# Side-chain replacements in a minibinder against a TetR family regulator

The target is a TetR family transcriptional regulator from Verrucomicrobiota.

Target sequence: MTEKSNKKALIVEVASKLFFEQGYHVTGIKQIIEAADIAKGTFYSHFKSKEELGLEWLRLGHDQWVVCRNKYLDEVGDDPEAQLIALFDYLAQGSKACNYRGCAFINTLAESPDLGCPMRKAIQDYKRGFLAFIRSLVDKRLPNANDEEREQRAGAIYLLFEGATVASQSFCKTGPIDIAKRQVSAILSH

Starting binder: SRRERRLREALERAIRRITDPDVIEAIREALRRGNEGLALYILVFSQGLPLDVAEAYAERLRR

This is the structural model for those sequences.
């Protein structure tokens, strides 16, 4: 039982590294089994499919990213505009630390052409949660603006964050993120 | 406890595996500046540690 529990955690750890570094679809179960040094039967005792493991990878990555994000933002204090700006600093430092590999969600969406696929639906839910997080900071910054105004500004900041992620990945540098960061105050003003 | 033993063993493996002085210094610098979120980000996403092991590693390195 303890050894079985340790094997599941090992499978997730090995697979998470492979999925992120080389991509979800190119990573086969055989590669994961070999890297984890386990039997094929052991893999299937924990996961019915690669997709089940992929969903766990995305969930764990999202939950851990949110924890790290919130700790980072808490360190700059309570000002919602300062926190929105710091979100881009978080992106820049994280992108550099991961050699500009990009966002696992964005990369995986590019591999998943089927709108009905369970992994696409999970990513959509996580991105809605992130947009809602940005909106909560915009609400605090602009308490007297109407709902449509706050929605548009939160959407603009969200799109800047997504675009900055992709551009930083494309050019292997943080410059695009710095450009996006500098737009946050203007978006919140008008 | 069983959880504590697993965490200690995983931490020992992480210490042996993470040997790049540039990585270790980046983590130390983040912690020195009070930037725990960045330190954990590096440990989890760049070095592949589970979050609970990353937290233990950061605590060990902070001392």
């Amino acid at each position: 039982m303890t050894e079985k529990s340790n094997k599941k955690a090992l499978i997730v750890e090995v697979a998470s590294k492979l999925f992120f570094e080389q991509g979800y679809h190119v990573t086969g179960i055989k590669q994961i089994i070999e890297a984890a040094d386990i039997a094929k039967g052991t893999f299937y005792s924990h996961f019915k499919s690669k997709e089940e493991l992929g969903l766990e990878w995305l969930r764990l990555g999202h939950d851990q990213w949110v924890v790290c994000r919130n700790k980072y933002l808490d360190e700059v204090g309570d000002d919602p505009e300062a926190q929105l700006i710091a979100l881009f600093d978080y992106l820049a430092q994280g992108s550099k630390a991961c050699n500009y590999r990009g966002c696992a969600f964005i990369n995986t969406l590019a591999e998943s052409p089927d709108l009905g696929c369970p992994m696409r639906k999970a990513i959509q839910d996580y991105k809605r949660g992130f947009l809602a997080f940005i909106r909560s900071l915009v609400d605090k910054r602009l308490p007297n603006a109407n709902d449509e105004e706050r929605e548009q500004r939160a959407g603009a900041i969200y799109l800047l964050f997504e675009g900055a992620t992709v551009a930083s990945q494309s050019f292997c540098k943080t410059g695009p993120i710095d450009i996006a960061k500098r737009q946050v105050s203007a978006i919140l003003s008008h | 406890s069983r959880r504590e033993r697993r965490l200690r063993e995983a931490l020992e493996r992480a210490i042996r595996r993470i040997t790049d002085p540039d990585v270790i210094e980046a983590i130390r610098e983040a912690l020195r500046r009070g930037n725990e979120g960045l330190a954990l980000y590096i440990l989890v996403f760049s070095q592949g540690l589970p979050l609970d092991v990353a937290e233990a590693y950061a605590e060990r390195l902070r001392r």

All structures and binding outcomes here are computed predictions rather than measurements.

## 1. Arg2→Glu and Arg17→Gln

With Arg2→Glu and Arg17→Gln in the binder's first helix, predicted binding is stronger, and this variant becomes the parent for the next round. Arg2 only grazes target Thr2, while Arg17 forms a salt bridge with target Glu13. Neither new residue keeps a steady contact, although binder Tyr41 gains packing against target Cys68. The salt bridge appears dispensable, but the contacts do not clearly explain the gain.

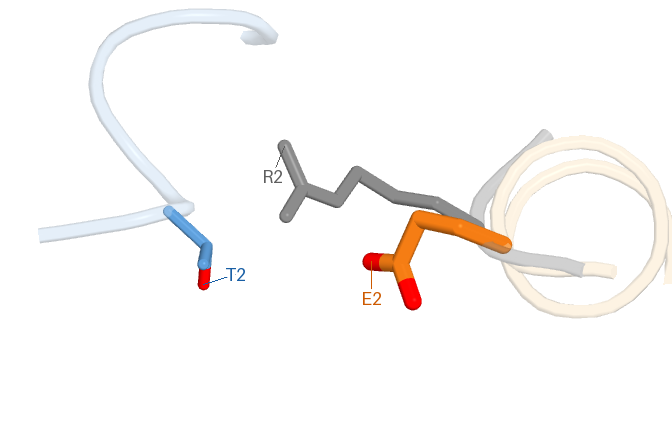
Arg2→Glu near target Thr2, with the old side chain in gray, the new one in orange and target residues in blue. Each close-up shows one of several predicted models, with close polar atoms joined by dashes; the text follows the consensus of the predictions, so the two can differ.

## 2. Asn35→Tyr and Ser46→Ile

Combining Asn35→Tyr with Ser46→Ile gives a far poorer predicted binder, and the parent stays. In the parent, loop residue Asn35 rests against target Tyr72, and Ser46 in helix 3 hydrogen-bonds to the backbone of target Ala97. The variant cannot be placed reliably on the target. Either larger side chain might crowd the interface.

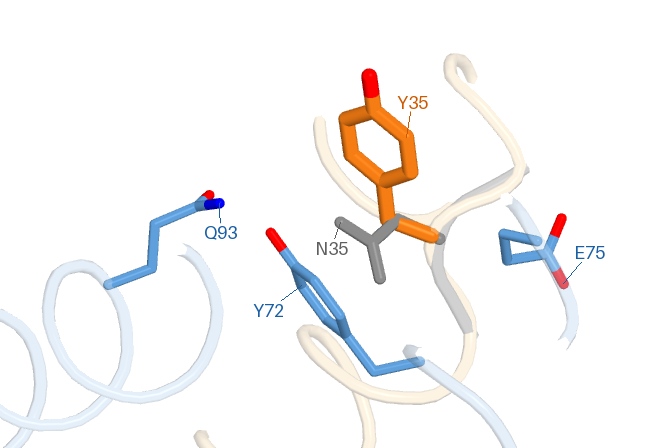
Asn35→Tyr near target Tyr72, Glu75 and Gln93, with the variant overlaid on the parent's pose.

## 3. Asn35→Gln

Asn35→Gln outperforms the parent in silico and is carried forward. The longer amide trades packing on target Tyr72 for light contact with Tyr72, Glu75 and Gln93. Binder Gly37 gains a backbone hydrogen bond to target Glu75, although binder Glu36 now lies near that like charge and Tyr41 loses target Cys68. The benefit may come from a better-seated start to helix 3.

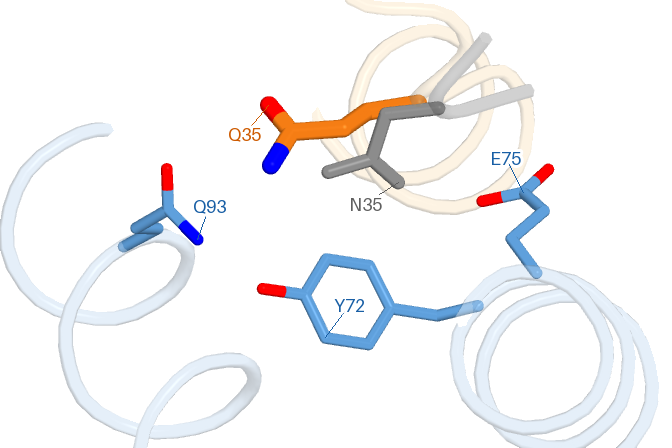
Asn35→Gln beside target Tyr72, Glu75 and Gln93.

## 4. Ser46→Gly

The modelled interaction gets weaker with Ser46→Gly, which is dropped. Serine packs against target Ala97 and hydrogen-bonds to its backbone, whereas glycine merely brushes target Phe20 and Cys98. Removing the side chain altogether may leave a gap and make helix 3 more flexible.

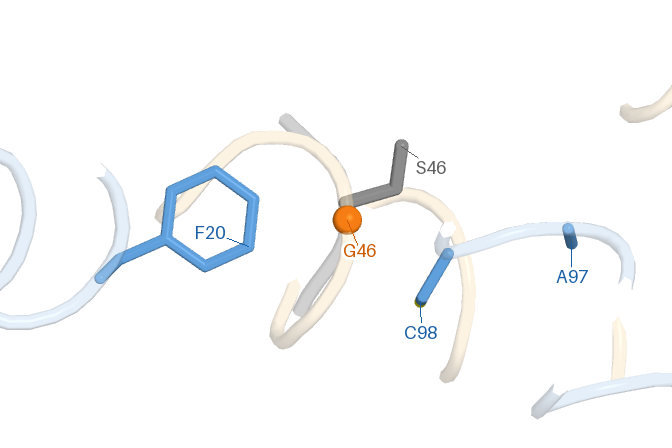
Ser46→Gly with target Phe20, Ala97 and Cys98.

## 5. Glu36→Ala and Leu40→Ile

The helix 3 pair Glu36→Ala and Leu40→Ile is predicted to bind much more weakly and is not kept. Ala36 retains the backbone hydrogen bond to target Glu75 without the charge repulsion, and Ile40 adds target Cys68 to leucine's contact with Lys71.

Elsewhere, binder Glu55 gains a salt bridge to target Lys71, Gln35 packs on target Tyr72 and Tyr41 regains target Cys68. However, Phe45 loses target Gly61, Leu51 loses its backbone hydrogen bond to target Gln64, and Arg6 leaves target Asn6. This suggests an unfavorable shift of the binder, which cannot be assigned to either replacement alone.

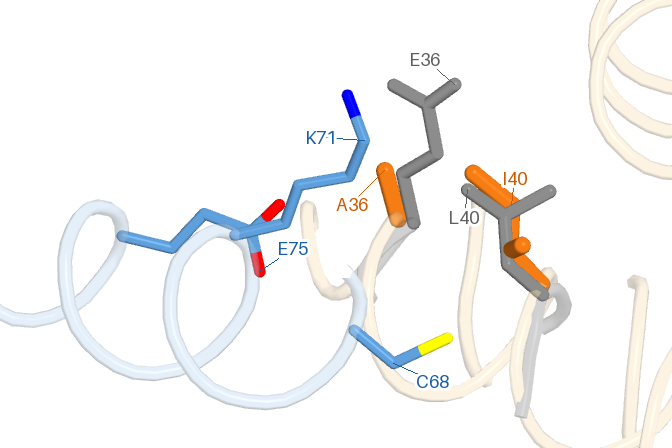
Leu40→Ile and Glu36→Ala with target Cys68, Lys71 and Glu75.

## 6. Phe45→Leu and Gly48→Glu

Predicted binding is far weaker with Phe45→Leu and Gly48→Glu, so the parent stands. Phe45 in helix 3 lies against target Gly61, Gln64 and Trp65, but leucine meets Phe20, Gly94 and Cys98 instead. In the following loop, Glu48 packs on target Lys17 and Phe20, where glycine only skims Glu13 and Lys17. Binder Ser46 also loses its hydrogen bond. Vacating the ring's site is a plausible cost, though the glutamate may contribute.

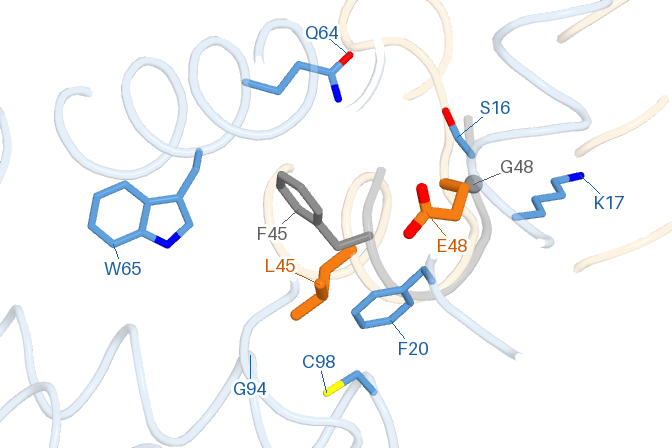
Phe45→Leu and Gly48→Glu among target Ser16, Lys17, Phe20, Gln64, Trp65, Gly94 and Cys98.

## 7. Arg6→Tyr

Arg6→Tyr leaves predicted binding about the same and is not adopted. The helix 1 arginine packs against target Asn6, while tyrosine finds no lasting partner. This contact seems to contribute little.

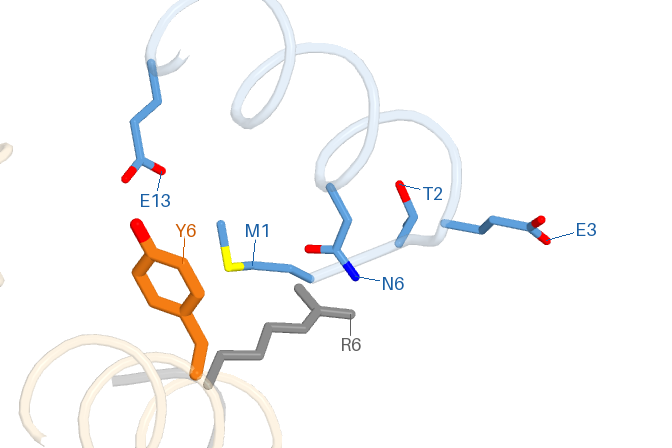
Arg6→Tyr near target Met1, Thr2, Glu3, Asn6 and Glu13.

## 8. Leu38→Gly

Leu38→Gly underperforms in silico and is set aside. Leucine, early in helix 3, packs against target Tyr72 and Gln93, which glycine can hardly reach. Binder Gln35 settles against Tyr72, while Arg6 loses target Asn6. The loss of a well-fitting nonpolar side chain probably accounts for the decline.

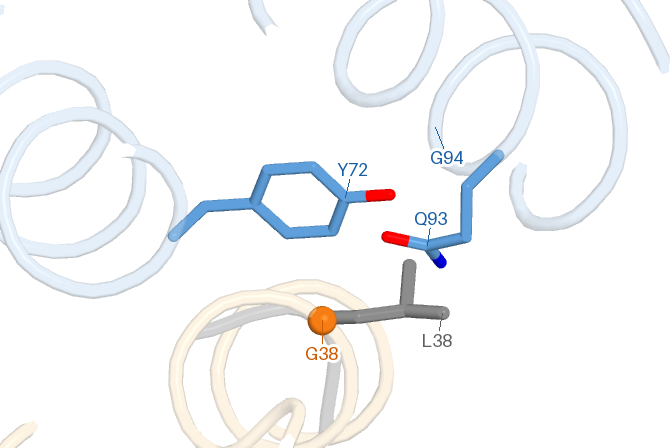
Leu38→Gly with target Tyr72, Gln93 and Gly94.

## 9. Leu38→Ile

Leu38→Ile is a poorer predicted binder than the parent, which is retained. Isoleucine keeps the contacts with target Tyr72 and Gln93 and adds Tyr90, so lost contacts do not explain the result. Its branch close to the backbone may suit the helix or this surface less well than leucine's shape.

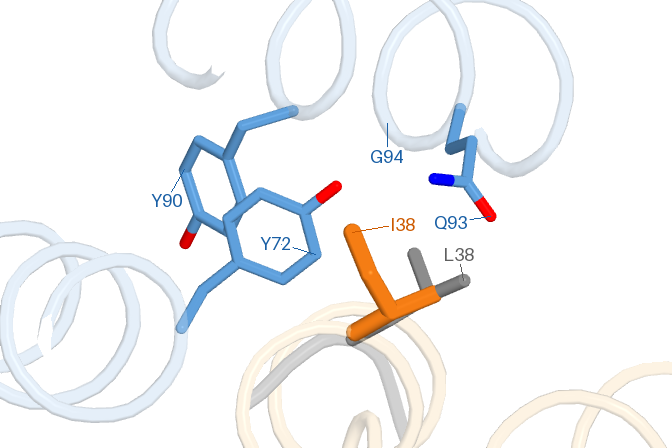
Leu38→Ile with target Tyr72, Tyr90, Gln93 and Gly94.

## 10. Glu36→Leu and Tyr41→Ala

Together, Glu36→Leu and Tyr41→Ala are predicted to bind more weakly, and neither is kept. Leu36 preserves the backbone hydrogen bond to target Glu75 and removes the like charge. Tyr41, in helix 3, spans target Trp65, Tyr90, Gly94 and Cys98, whereas alanine reaches only Cys68 and Tyr90. An underfilled site is a likely cause, but the two effects are not separated.

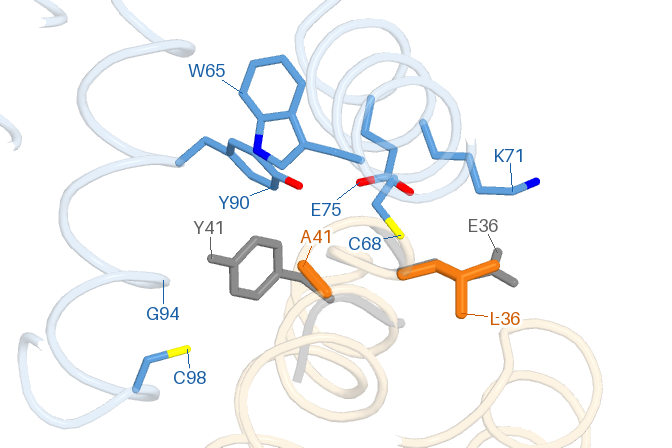
Tyr41→Ala and Glu36→Leu with target Trp65, Cys68, Lys71, Glu75, Tyr90, Gly94 and Cys98.

## 11. Glu36→Asp and Phe45→Ile

With Glu36→Asp and Phe45→Ile, the modelled interaction gets much weaker, and the parent is unchanged. Aspartate reproduces both the backbone hydrogen bond and the like-charge approach to target Glu75. Ile45 retains target Gly61 and Trp65 but exchanges Gln64 for Phe20. Since the contacts change at position 45, loss of the flat ring is the likelier cause, though it is not isolated here.

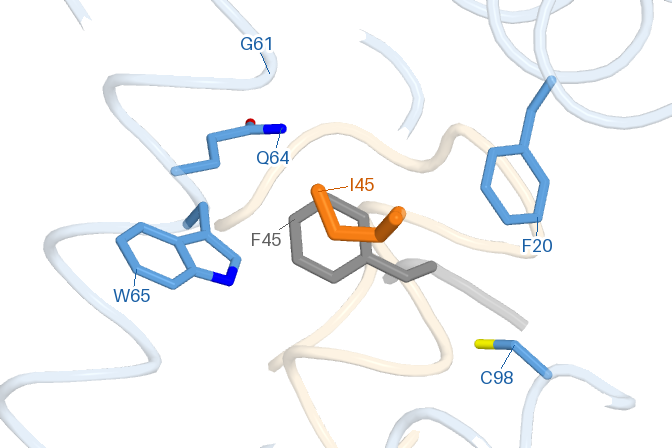
Phe45→Ile among target Phe20, Gly61, Gln64, Trp65 and Cys98.

## 12. Tyr41→His

Tyr41→His is predicted to bind more tightly and becomes the new parent. Histidine gives up tyrosine's packing on target Trp65 and Cys98, keeps Tyr90 and Gly94, and forms a hydrogen bond to Tyr90. Binder Gln35 also packs against target Tyr72. The compact ring may occupy the site adequately while placing a nitrogen where it can pair with Tyr90, something alanine cannot offer.

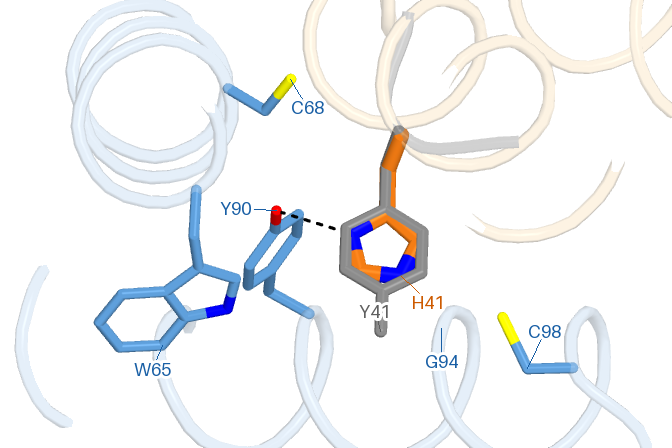
Tyr41→His with target Trp65, Cys68, Tyr90, Gly94 and Cys98.

## 13. Ser46→Ala

Ser46→Ala performs on a par with the parent in silico, and serine stays. Alanine cannot make serine's hydrogen bond to the backbone of target Ala97 and only lightly touches Ala97 and Cys98. That bond therefore seems optional. Read alongside round 4, the result suggests that a small side chain suffices, with alanine perhaps supporting the helix better than glycine.

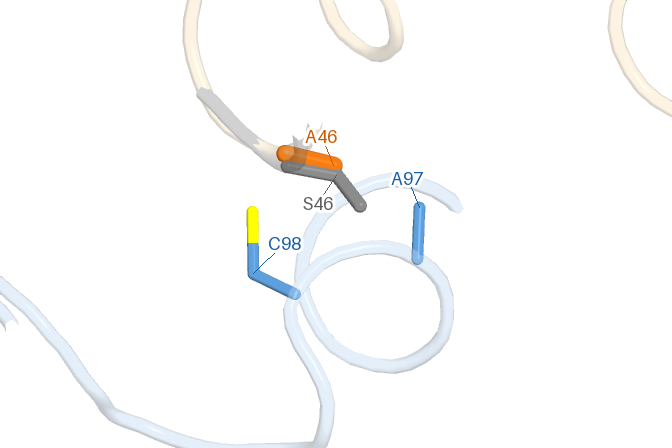
Ser46→Ala beside target Ala97 and Cys98.

## 14. Phe45→Thr

Predicted binding is weaker with Phe45→Thr, which is discarded. The small, polar threonine loses the ring's packing on target Gly61, Gln64 and Trp65 and just grazes Phe20. Binder Ser46 loses its hydrogen bond as well. This single replacement supports the inference that the ring anchors this end of helix 3.

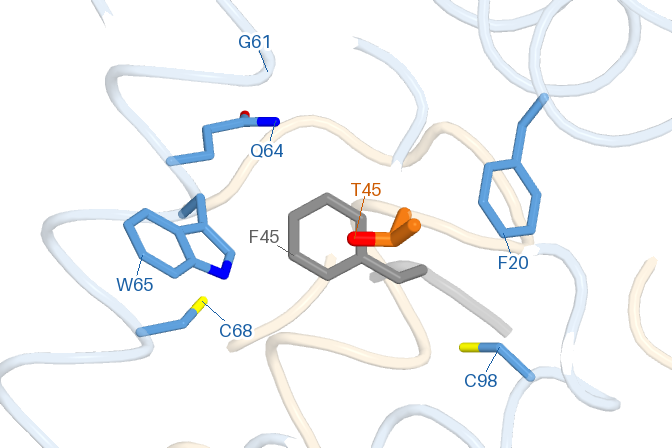
Phe45→Thr among target Phe20, Gly61, Gln64, Trp65, Cys68 and Cys98.

## 15. Glu36→Tyr

The modelled interaction is essentially unchanged by Glu36→Tyr, so the parent remains. Both residues pack on target Lys71 and make the backbone hydrogen bond to target Glu75. Removing the like charge brings no clear benefit. Every replacement at this position keeps the backbone bond, suggesting that placement matters more here than side-chain chemistry.

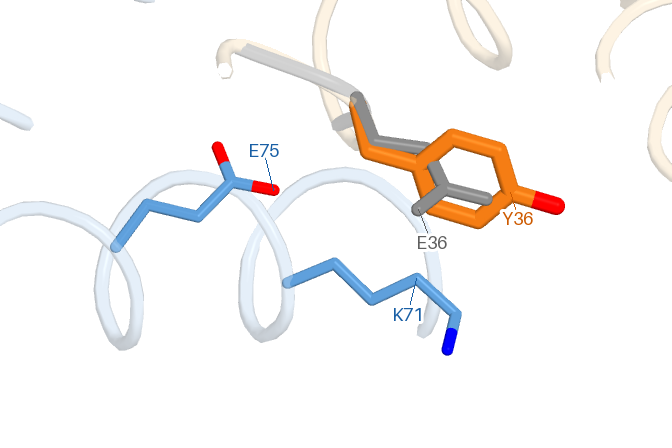
Glu36→Tyr beside target Lys71 and Glu75.

## 16. Phe45→Met

Phe45→Met underperforms the parent in silico and is not carried forward. Methionine holds on to target Trp65 but loses Gly61 and Gln64. Binder His41 loses target Gly94, and Ser46 trades its hydrogen bond for packing on target Cys98. Nonpolar character alone appears insufficient, as a flexible chain lacks the broad face of a ring.

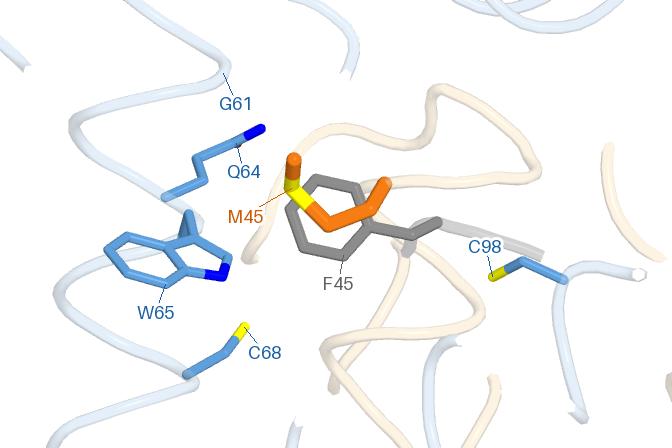
Phe45→Met with target Gly61, Gln64, Trp65, Cys68 and Cys98.

## 17. Pro50→Asn

Pro50→Asn makes little difference to predicted binding and is not adopted. Proline, in the loop before helix 4, packs against target Glu13, whereas asparagine makes only glancing contact with target Leu60 and Gln64. Neither the proline's rigidity nor its contact seems critical.

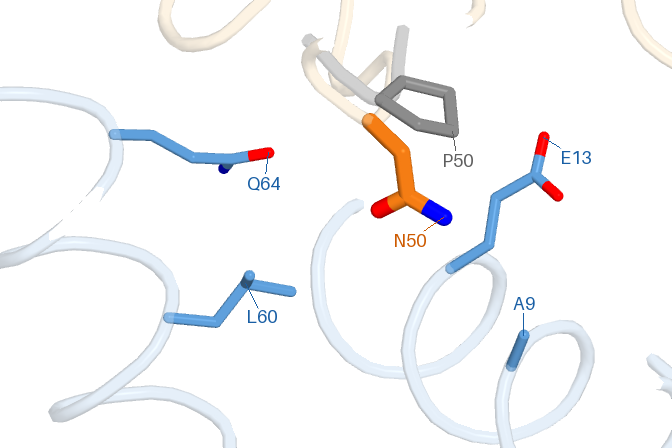
Pro50→Asn near target Ala9, Glu13, Leu60 and Gln64.

## Final design

The best design comes from round 12 and carries Arg2→Glu, Arg17→Gln, Asn35→Gln and Tyr41→His. It is a far better predicted binder than the starting design, and its interface is modelled with confidence.

Final binder: SERERRLREALERAIRQITDPDVIEAIREALRRGQEGLALHILVFSQGLPLDVAEAYAERLRR

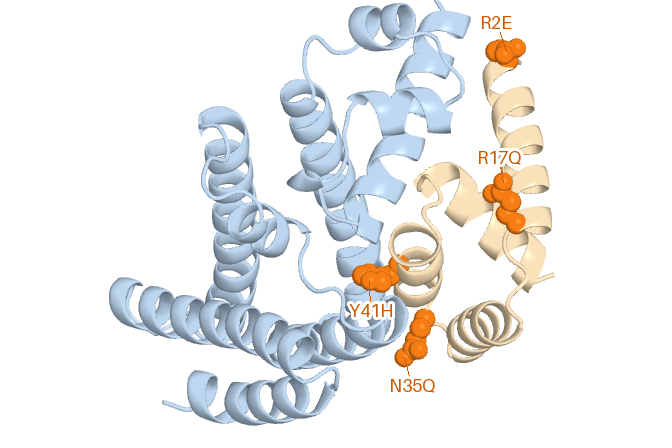
The final complex, with the target in pale blue, the binder in pale orange and side chains that differ from the start as orange spheres.

## What the predictions favor against this target

Binder helix 3 carries most of the interface. The predictions favor phenylalanine at 45 against target Gly61, Gln64 and Trp65, histidine at 41 to hydrogen-bond with target Tyr90, and leucine at 38 against target Tyr72 and Gln93. Glutamine is preferred to asparagine at 35, next to the binder backbone at 36 and 37 that bonds to target Glu75. Position 46 suits a small residue, serine or alanine.

Binder Leu40, Ile42, Val44 and Leu51 add packing against target Lys71, Ala97, Gln64 and Val67, but none is varied alone. Positions 6, 36 and 50 each tolerate a quite different side chain, and the starting salt bridge to target Glu13 appears unnecessary.

The predictions argue against non-aromatic residues at 45, glycine at 38 or 46, and isoleucine at 38. Tyr35 with Ile46, Ala36 with Ile40, and Leu36 with Ala41 are disfavored as pairs. Added contacts and relief of a like charge do not reliably strengthen predicted binding, and the fit of the helix 3 side chains appears to matter more.